# Designing a minibinder against a dTTP/UTP pyrophosphatase

An arginine flanked by a leucine and a proline marked the binding site on the dTTP/UTP pyrophosphatase of Bradyrhizobium diazoefficiens. It sat in a loop, offering a positive charge on a long, largely nonpolar stalk.

Target sequence: MLGRPKFVLASGSPRRLSLLNQAGIEPDALRPADVDETPKRGELPRACANRLARAKADAALKSVQLDDELRGAFILSADTVVAVGRRILPKANLVDEAAQCLRLLSGRNHRVYTAICLVTPREAFRQRLVETRVRFKRLSEDDIQAYIGSGEWRGKAGGYAVQGIAGSFVVKMVGSYSNVVGLPLYETTTLLGGEGFPIRFGWLNATAV

Starting minibinder, 64 residues: MSFTIDFGKEDDGKISASYEFPESDKERIEKLINKYKKKYSSQSSHFQAVYEAKREWKREKAKQ

The two are predicted to dock like this:
Amino acid sequence: MLGRPKFVLASGSPRRLSLLNQAGIEPDALRPADVDETPKRGELPRACANRLARAKADAALKSVQLDDELRGAFILSADTVVAVGRRILPKANLVDEAAQCLRLLSGRNHRVYTAICLVTPREAFRQRLVETRVRFKRLSEDDIQAYIGSGEWRGKAGGYAVQGIAGSFVVKMVGSYSNVVGLPLYETTTLLGGEGFPIRFGWLNATAV
Amino acid sequence: MSFTIDFGKEDDGKISASYEFPESDKERIEKLINKYKKKYSSQSSHFQAVYEAKREWKREKAKQ
């Protein structure tokens, strides 16, 4: 009898877990990895996102290999980068960092890249990079200071969380909202399905016996 | 008659993930969470433990 393949989310992000649950996918385990997320000197945004997603997948695979219950699991990692041109905006941890990010994003287009990395049951690696373009309205200094006061910017790439107040800053988006939140659901489910993961399993059964 | 366990927080302190359970299952859920907390020793251990406890609890309910 073939069981369903195990699925491991290699992320500590509650938002990525919530997005997967929205798509009807419940990971069997969470294996967040502590990788150094510092961009390399001169590293371009796309390269950074891809490198970090791969590094997280590599680390999670090592953890999964030590756990017999997760044998043959699919493992999914992701990394999200906010960029203006070649400039990677940091995860803002200081007020001045958040303010600088918001002033830079005000009234202009920027790009959000989320890289996903899938490890198949045969331990093959598959990567996808997904770009969404986002345009912010012009932000007054009052807007910026009030947003900073909310605290939603803390620890967020580019100094904002699109799911919160900053959603009201978005004039236009070319791509997907889920990509900006942190996990592109179309590309993720398409990649999983293409590698044999039964993406519809969680859709049909509210009362499993 | 239910209770909530919060397990995901954003850096700003907002609760971003929680589960709701029947009050009649409180003792069992807490036992499962403690079981999985002993399994993990990382900064994410509460997040992982609550998640895995809920999944085991669901499997137990599915057998009833």
């Amino acid at each position: 009898m073939l069981g369903r393949p195990k699925f491991v989310l290699a992320s500590g992000s509650p938002r990525r877990l919530s997005l997967l649950n929205q798509a009807g996918i419940e990971p069997d385990a969470l294996r967040p990895a502590d990788v150094d997320e510092t961009p390399k000197r001169g590293e371009l945004p796309r390269a950074c996102a891809n490198r970090l997603a791969r590094a997280k997948a590599d680390a999670a695979l090592k953890s999964v290999q030590l756990d017999d219950e997760l044998r043959g699991a699919f493992i999914l990692s992701a990394d999200t980068v906010v960029a203006v041109g070649r400039r990677i905006l940091p995860k803002a941890n200081l007020v001045d960092e958040a303010a600088q990010c918001l002033r830079l994003l005000s009234g202009r287009n920027h790009r959000v890249y989320t890289a996903i990395c899938l490890v198949t049951p045969r331990e093959a690696f598959r990567q996808r990079l997904v770009e969404t373009r986002v345009r912010f309205k012009r932000l007054s200094e009052d807007d910026i200071q009030a947003y900073i006061g909310s605290g939603e910017w803390r620890g967020k790439a580019g100094g904002y969380a699109v799911q919160g107040i900053a959603g009201s800053f978005v004039v236009k988006m070319v791509g997907s909202y889920s990509n900006v939140v942190g996990l592109p659901l179309y590309e993720t489910t398409t990649l999983l399905g293409g590698e044999g993961f039964p993406i519809r399993f969680g859709w049909l059964n509210a009362t499993a016996v | 008659m239910s209770f909530t366990i919060d397990f995901g927080k954003e850096d700003d302190g907002k609760i971003s993930a929680s589960y709701e359970f029947p009050e009649s299952d409180k003792e069992r859920i807490e036992k499962l969470i403690n079981k999985y907390k002993k399994k993990y020793s990382s900064q994410s251990s509460h997040f992982q433990a609550v998640y895995e406890a809920k999944r085991e609890w669901k499997r137990e309910k599915a057998k009833q």

A script chose the mutations, and each variant was built on, and compared with, the best design so far. All structures and outcomes were computed predictions about the interface, and none was measured.

## The acidic loop and the second helix

At the start, the binder's second helix lay along target residues E26 to P32, including that arginine, R31. An acidic binder loop, E10 to D12, faced target R15, R154 and K156.

The variant combining E10K in that loop with R55K in the second helix underperformed in silico. Binder E10 had formed salt bridges with target R15 and K156, while binder R55 had paired with target E26 and D28 and hydrogen-bonded to the P27 backbone. The variant could not be placed reliably on the target. Charge reversal beside basic residues was a plausible cause, though neither mutation was isolated.

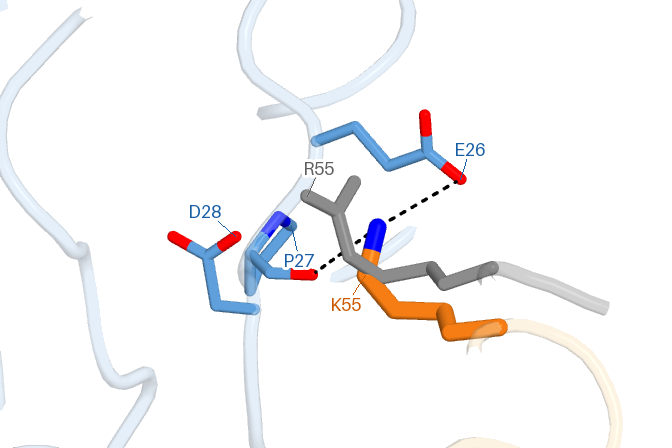
Binder mutation R55K beside target E26, P27 and D28, with the old side chain gray, the new one orange and target residues blue. Only one of the repeated predictions is pictured each time, with dashes for its possible hydrogen bonds; the description keeps to bonds found in a majority of the models.

F7M, in the first strand, together with E10S was predicted to bind worse. Binder F7 had rested against target L17, but the new complex was too uncertain to read. Both variants so far had removed the acid at binder position 10, hinting that its charge mattered.

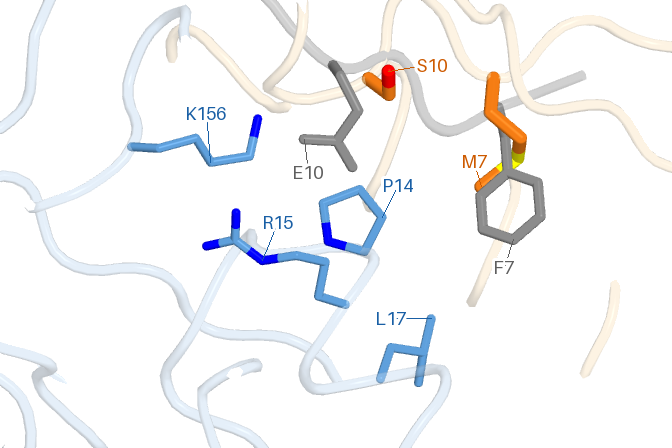
Binder mutations E10S and F7M with target P14, R15, L17 and K156.

A62R, near the end of the second helix, left predicted binding about the same. Neither alanine nor arginine made a lasting contact with the target.

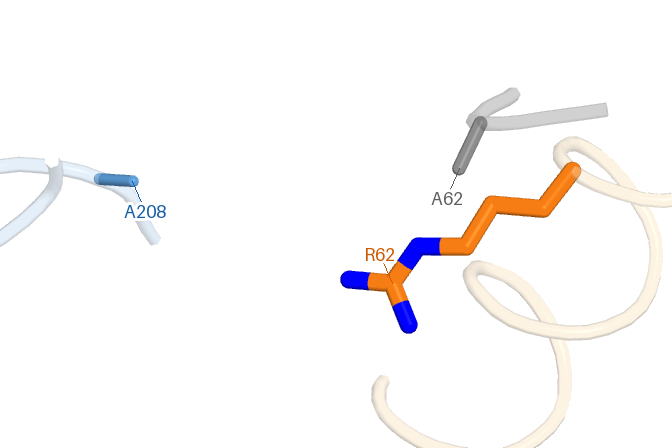
Binder mutation A62R with target A208.

The loop mutation K14R, paired with E52D in the second helix, performed on a par with the starting design. Binder K14 had grazed target E152, whereas the arginine lay near the like-charged target K156. The shorter D52 gave up a salt bridge to target R31, and binder Q48 lost its hydrogen bond to the target L30 backbone. The contacts did not explain why these losses were tolerated.

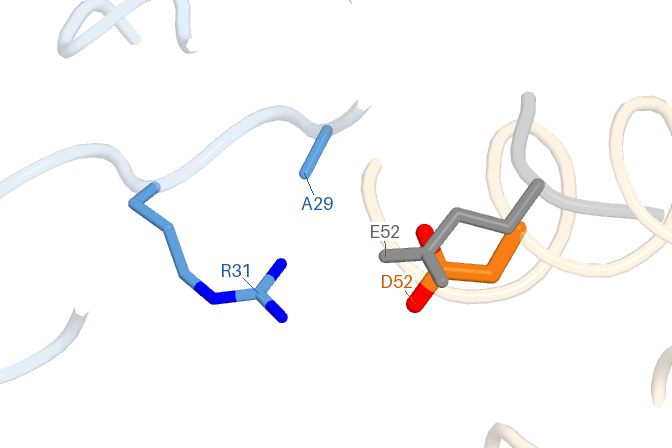
Binder mutation E52D with target A29 and R31.

## Around the target's prolines

Q43K, in the loop before the second helix, made no appreciable difference in silico. The glutamine had no consistent partner, and the lysine only brushed target D34, forming no salt bridge. The starting design remained the best so far.

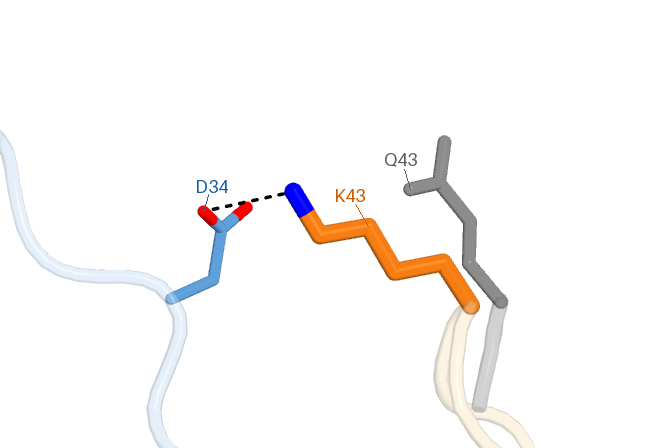
Binder mutation Q43K with target D34.

With S16V in the second strand and S44H in the loop before the second helix, the design was predicted to bind far better. The serines had scarcely reached target P14 and P32, respectively. Now binder V16 packed against P14, binder H44 lay against target G12 and P32, and binder F47 gained contact with target S13. Proline rings offer nonpolar surface, which the larger side chains probably covered more fully. Both mutations were carried forward, their separate contributions unknown.

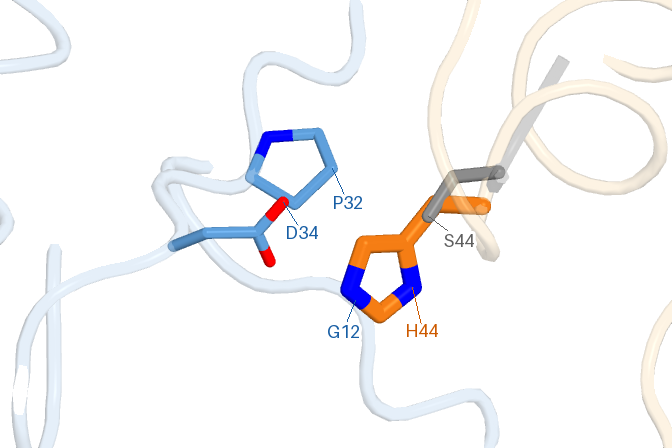
Binder mutation S44H with target G12, P32 and D34.

## The target's basic patch and its leucines

D12K, in the acidic loop, underperformed the new best design in silico. The aspartate had touched target G151, while the lysine lay against target R154, and binder H44 lost contact with target G12. Repulsion between the lysine and R154 was a likely reason.

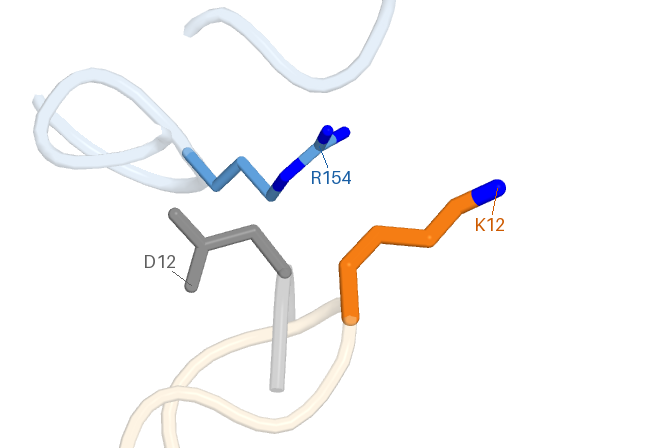
Binder mutation D12K with target R154, the old binder laid onto the new pose.

Combining F7L in the first strand with Y51H in the second helix left predicted binding essentially unchanged, and the pair was not kept. Binder L7 hardly reached target L17, which the phenylalanine had packed against. Binder H51 also lost L17, but retained the tyrosine's hydrogen bond to the target P27 backbone and its packing with P27 and L30, adding A29. Binder K54 gained a salt bridge to target E26, while binder Y40, H44 and F47 each shed some packing. Gains and losses may have cancelled.

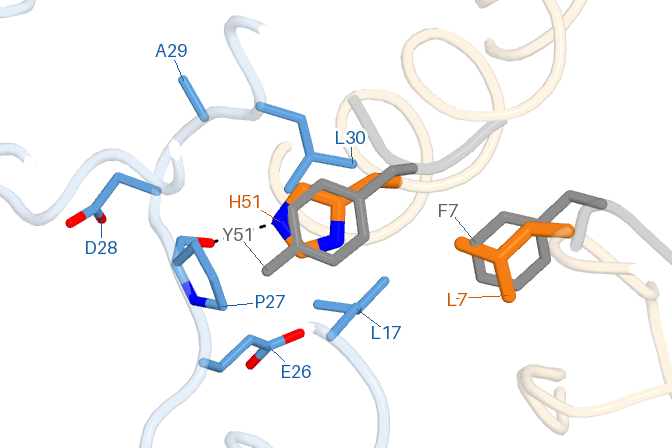
Binder mutations Y51H and F7L with target L17 and E26 through L30.

Changing the acidic loop by E10D and D12N gave worse predicted binding. Binder D10 lost the glutamate's salt bridges to target R15 and K156, although binder N12 kept contact with target G151 and added packing and a hydrogen bond with R154. A loop with less negative charge may have suited this basic patch less well, but the two mutations could not be separated.

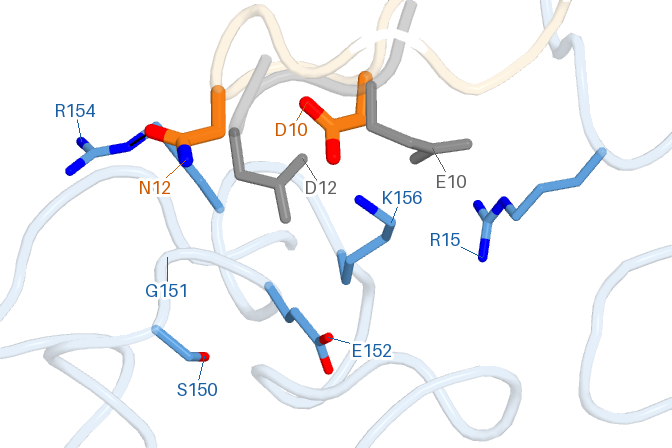
Binder mutations D12N and E10D with target R15, G151, R154, K156 and nearby residues.

Y51H alone outperformed the best design so far in silico and was carried forward. The histidine again gave up target L17 while holding P27 and L30. Elsewhere, the binder V16 backbone hydrogen-bonded to target S18, binder E52 hydrogen-bonded to the target L30 backbone, and binder K54 paired with target E26, though some packing on target G12 and S13 was lost. The smaller ring perhaps let the binder settle into these polar contacts. By comparison, F7L appeared to have offset this benefit in the earlier pair.

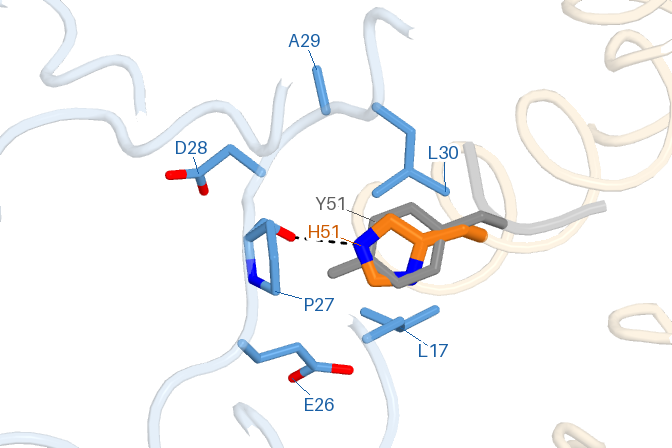
Binder mutation Y51H with target L17 and E26 through L30.

## Around the target's R31

H44I in the loop plus F47W in the second helix was predicted to bind far worse. Binder H44 had been resting on target P32 and hydrogen-bonding to D34, and binder F47 had nestled among target G12, P14, L17 and L30. No dependable arrangement emerged for the variant. Tryptophan may have been too bulky, and an isoleucine side chain cannot hydrogen-bond, so either could have been responsible.

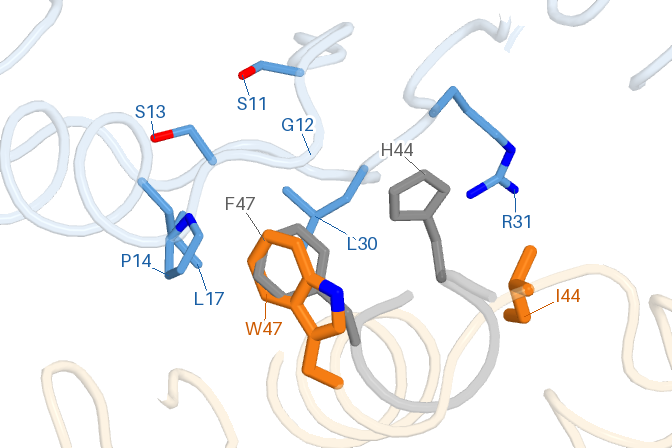
Binder mutations F47W and H44I with target S11 through P14, L17, L30 and R31.

The variant carrying K9R in the first strand and Q48R in the second helix underperformed by a wide margin in silico. Binder position 9 only skimmed target P14 with either residue. Binder R48 kept the glutamine's hydrogen bond to the target L30 backbone but brought a positive charge against R31. Binder Y40 lost its hydrogen bond to R31, and binder K39 moved away from R31 and lost a salt bridge to target D67. These changes pointed to Q48R as the likelier cause.

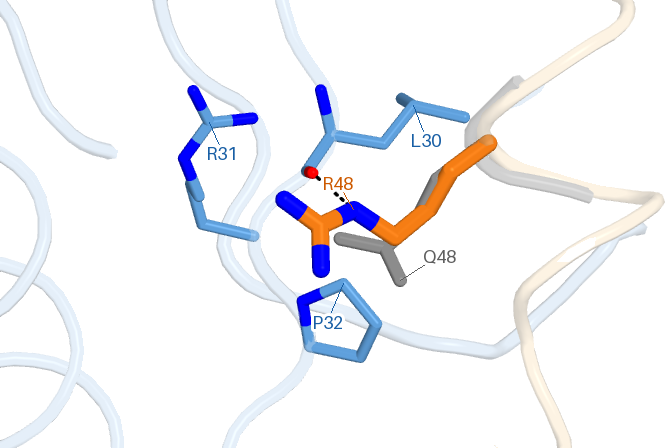
Binder mutation Q48R with target L30, R31 and P32.

E10D together with Y40F, in the loop after the first helix, was predicted to bind better, and both were kept. Binder F40 still lay against target R31, without the tyrosine's hydrogen bond. Binder D10 held the salt bridge to target R15, binder D12 took over the one to target K156, and binder D11 shifted from target R154 to G155. This sharing of partners might explain why E10D had fared differently beside the uncharged N12, although the gain could also have come from Y40F.

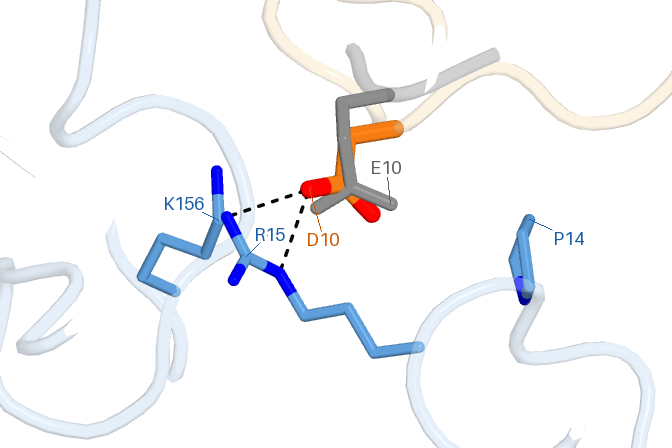
Binder mutation E10D with target P14, R15 and K156.

## The flanks of the acidic loop

K14Y, in the loop leading into the second strand, made predicted binding far worse. In the best design so far, binder K14 formed a salt bridge with target E152, whereas the tyrosine merely grazed target S150. Since arginine had been tolerated here in an earlier pair, losing the positive charge was a reasonable explanation.

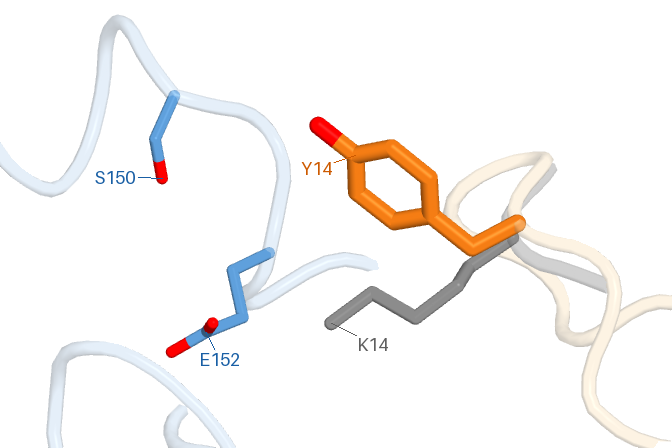
Binder mutation K14Y with target S150 and E152.

On its own, K9R performed about as well as the best design so far and was not kept. Both side chains made only glancing contact with target P14. Although the background had changed, this strengthened the suspicion that Q48R had caused the earlier large drop.

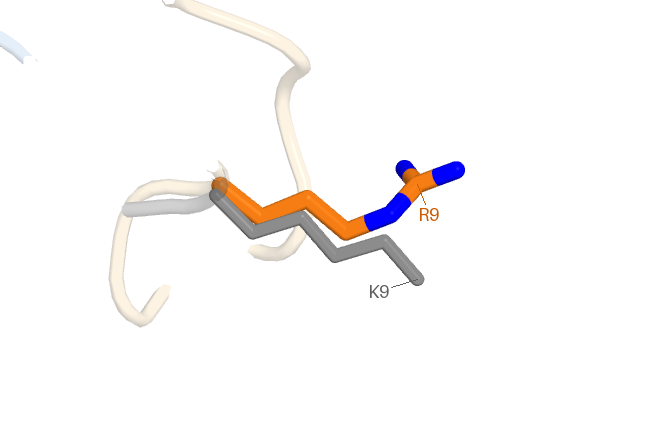
Binder mutation K9R, with no target residue close enough to be drawn.

## The face of the second helix

F47M with K54R, both in the second helix, underperformed in silico. Binder M47 retained target G12, P14 and L30 but no longer reached L17. Binder R54 kept the salt bridge to target E26 without the lysine's packing, and binder H44 lost its hydrogen bond to target D34. A flexible methionine may have filled the nonpolar patch less well than a flat ring, though K54R could have contributed.

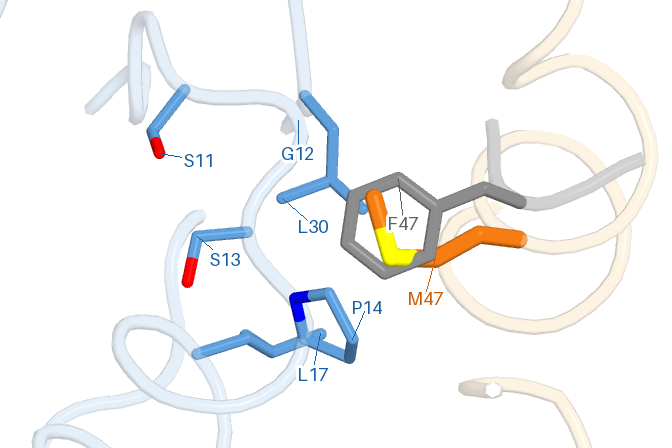
Binder mutation F47M with target S11 through P14, L17 and L30.

Predicted binding held about level with R55M, on the same helix, and the mutation was not adopted. The methionine still lay against target E26 and D28, but lost the arginine's salt bridges to them and its hydrogen bond to the target P27 backbone. It also removed a positive charge near target R4, which perhaps compensated. Salt bridges at a protein's surface often add little, because their charges must give up contact with water.

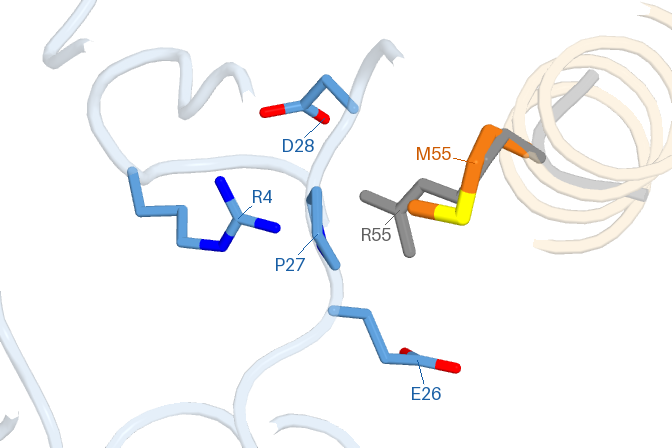
Binder mutation R55M with target R4, E26, P27 and D28.

## The whole interface

The best design overall carried E10D, S16V, Y40F, S44H and Y51H. It was predicted to bind far better than the starting design, and its interface was modelled with confidence.

Final sequence: MSFTIDFGKDDDGKIVASYEFPESDKERIEKLINKYKKKFSSQHSHFQAVHEAKREWKREKAKQ

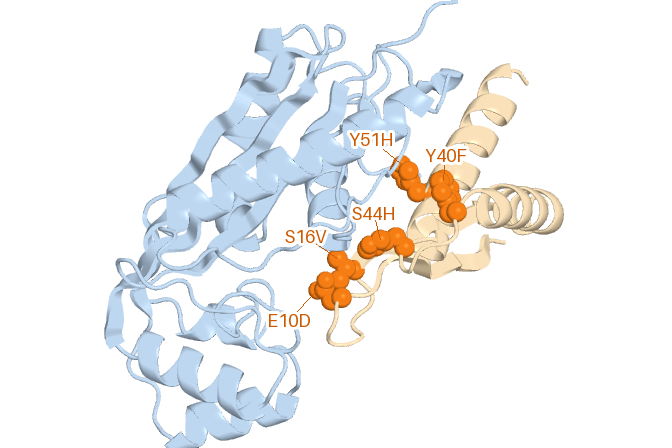
The whole final complex, with the target pale blue, the binder pale orange and the side chains that differ from the start as orange spheres.

The predictions favored a binder that covered the target's prolines and leucines with side chains of suitable size. That meant phenylalanine at binder position 47 among target G12, P14, L17 and L30, and phenylalanine at position 7 against L17. Valine at binder position 16 and histidine at 44, over target P14 and P32, together gave the largest gain. Along the target backbone at P27 and L30, the predictions favored histidine over tyrosine at binder position 51, with an uncharged, hydrogen-bonding glutamine at 48.

Around this core, they favored complementary charges: acids at binder positions 10 and 12 for target R15 and K156, and a basic residue at binder position 14 for target E152. Target R31 was met by binder E52 and an aromatic ring at position 40 that needed no hydroxyl. Binder positions 9, 43, 52, 55 and 62 tolerated at least one substitution.

The predictions argued against positive charge at binder positions 10, 12 and 48, tyrosine at 14, and replacing F7, H44 or F47. Of these warnings, only those for D12K and K14Y rested on single mutations, and the others were inferred from pairs.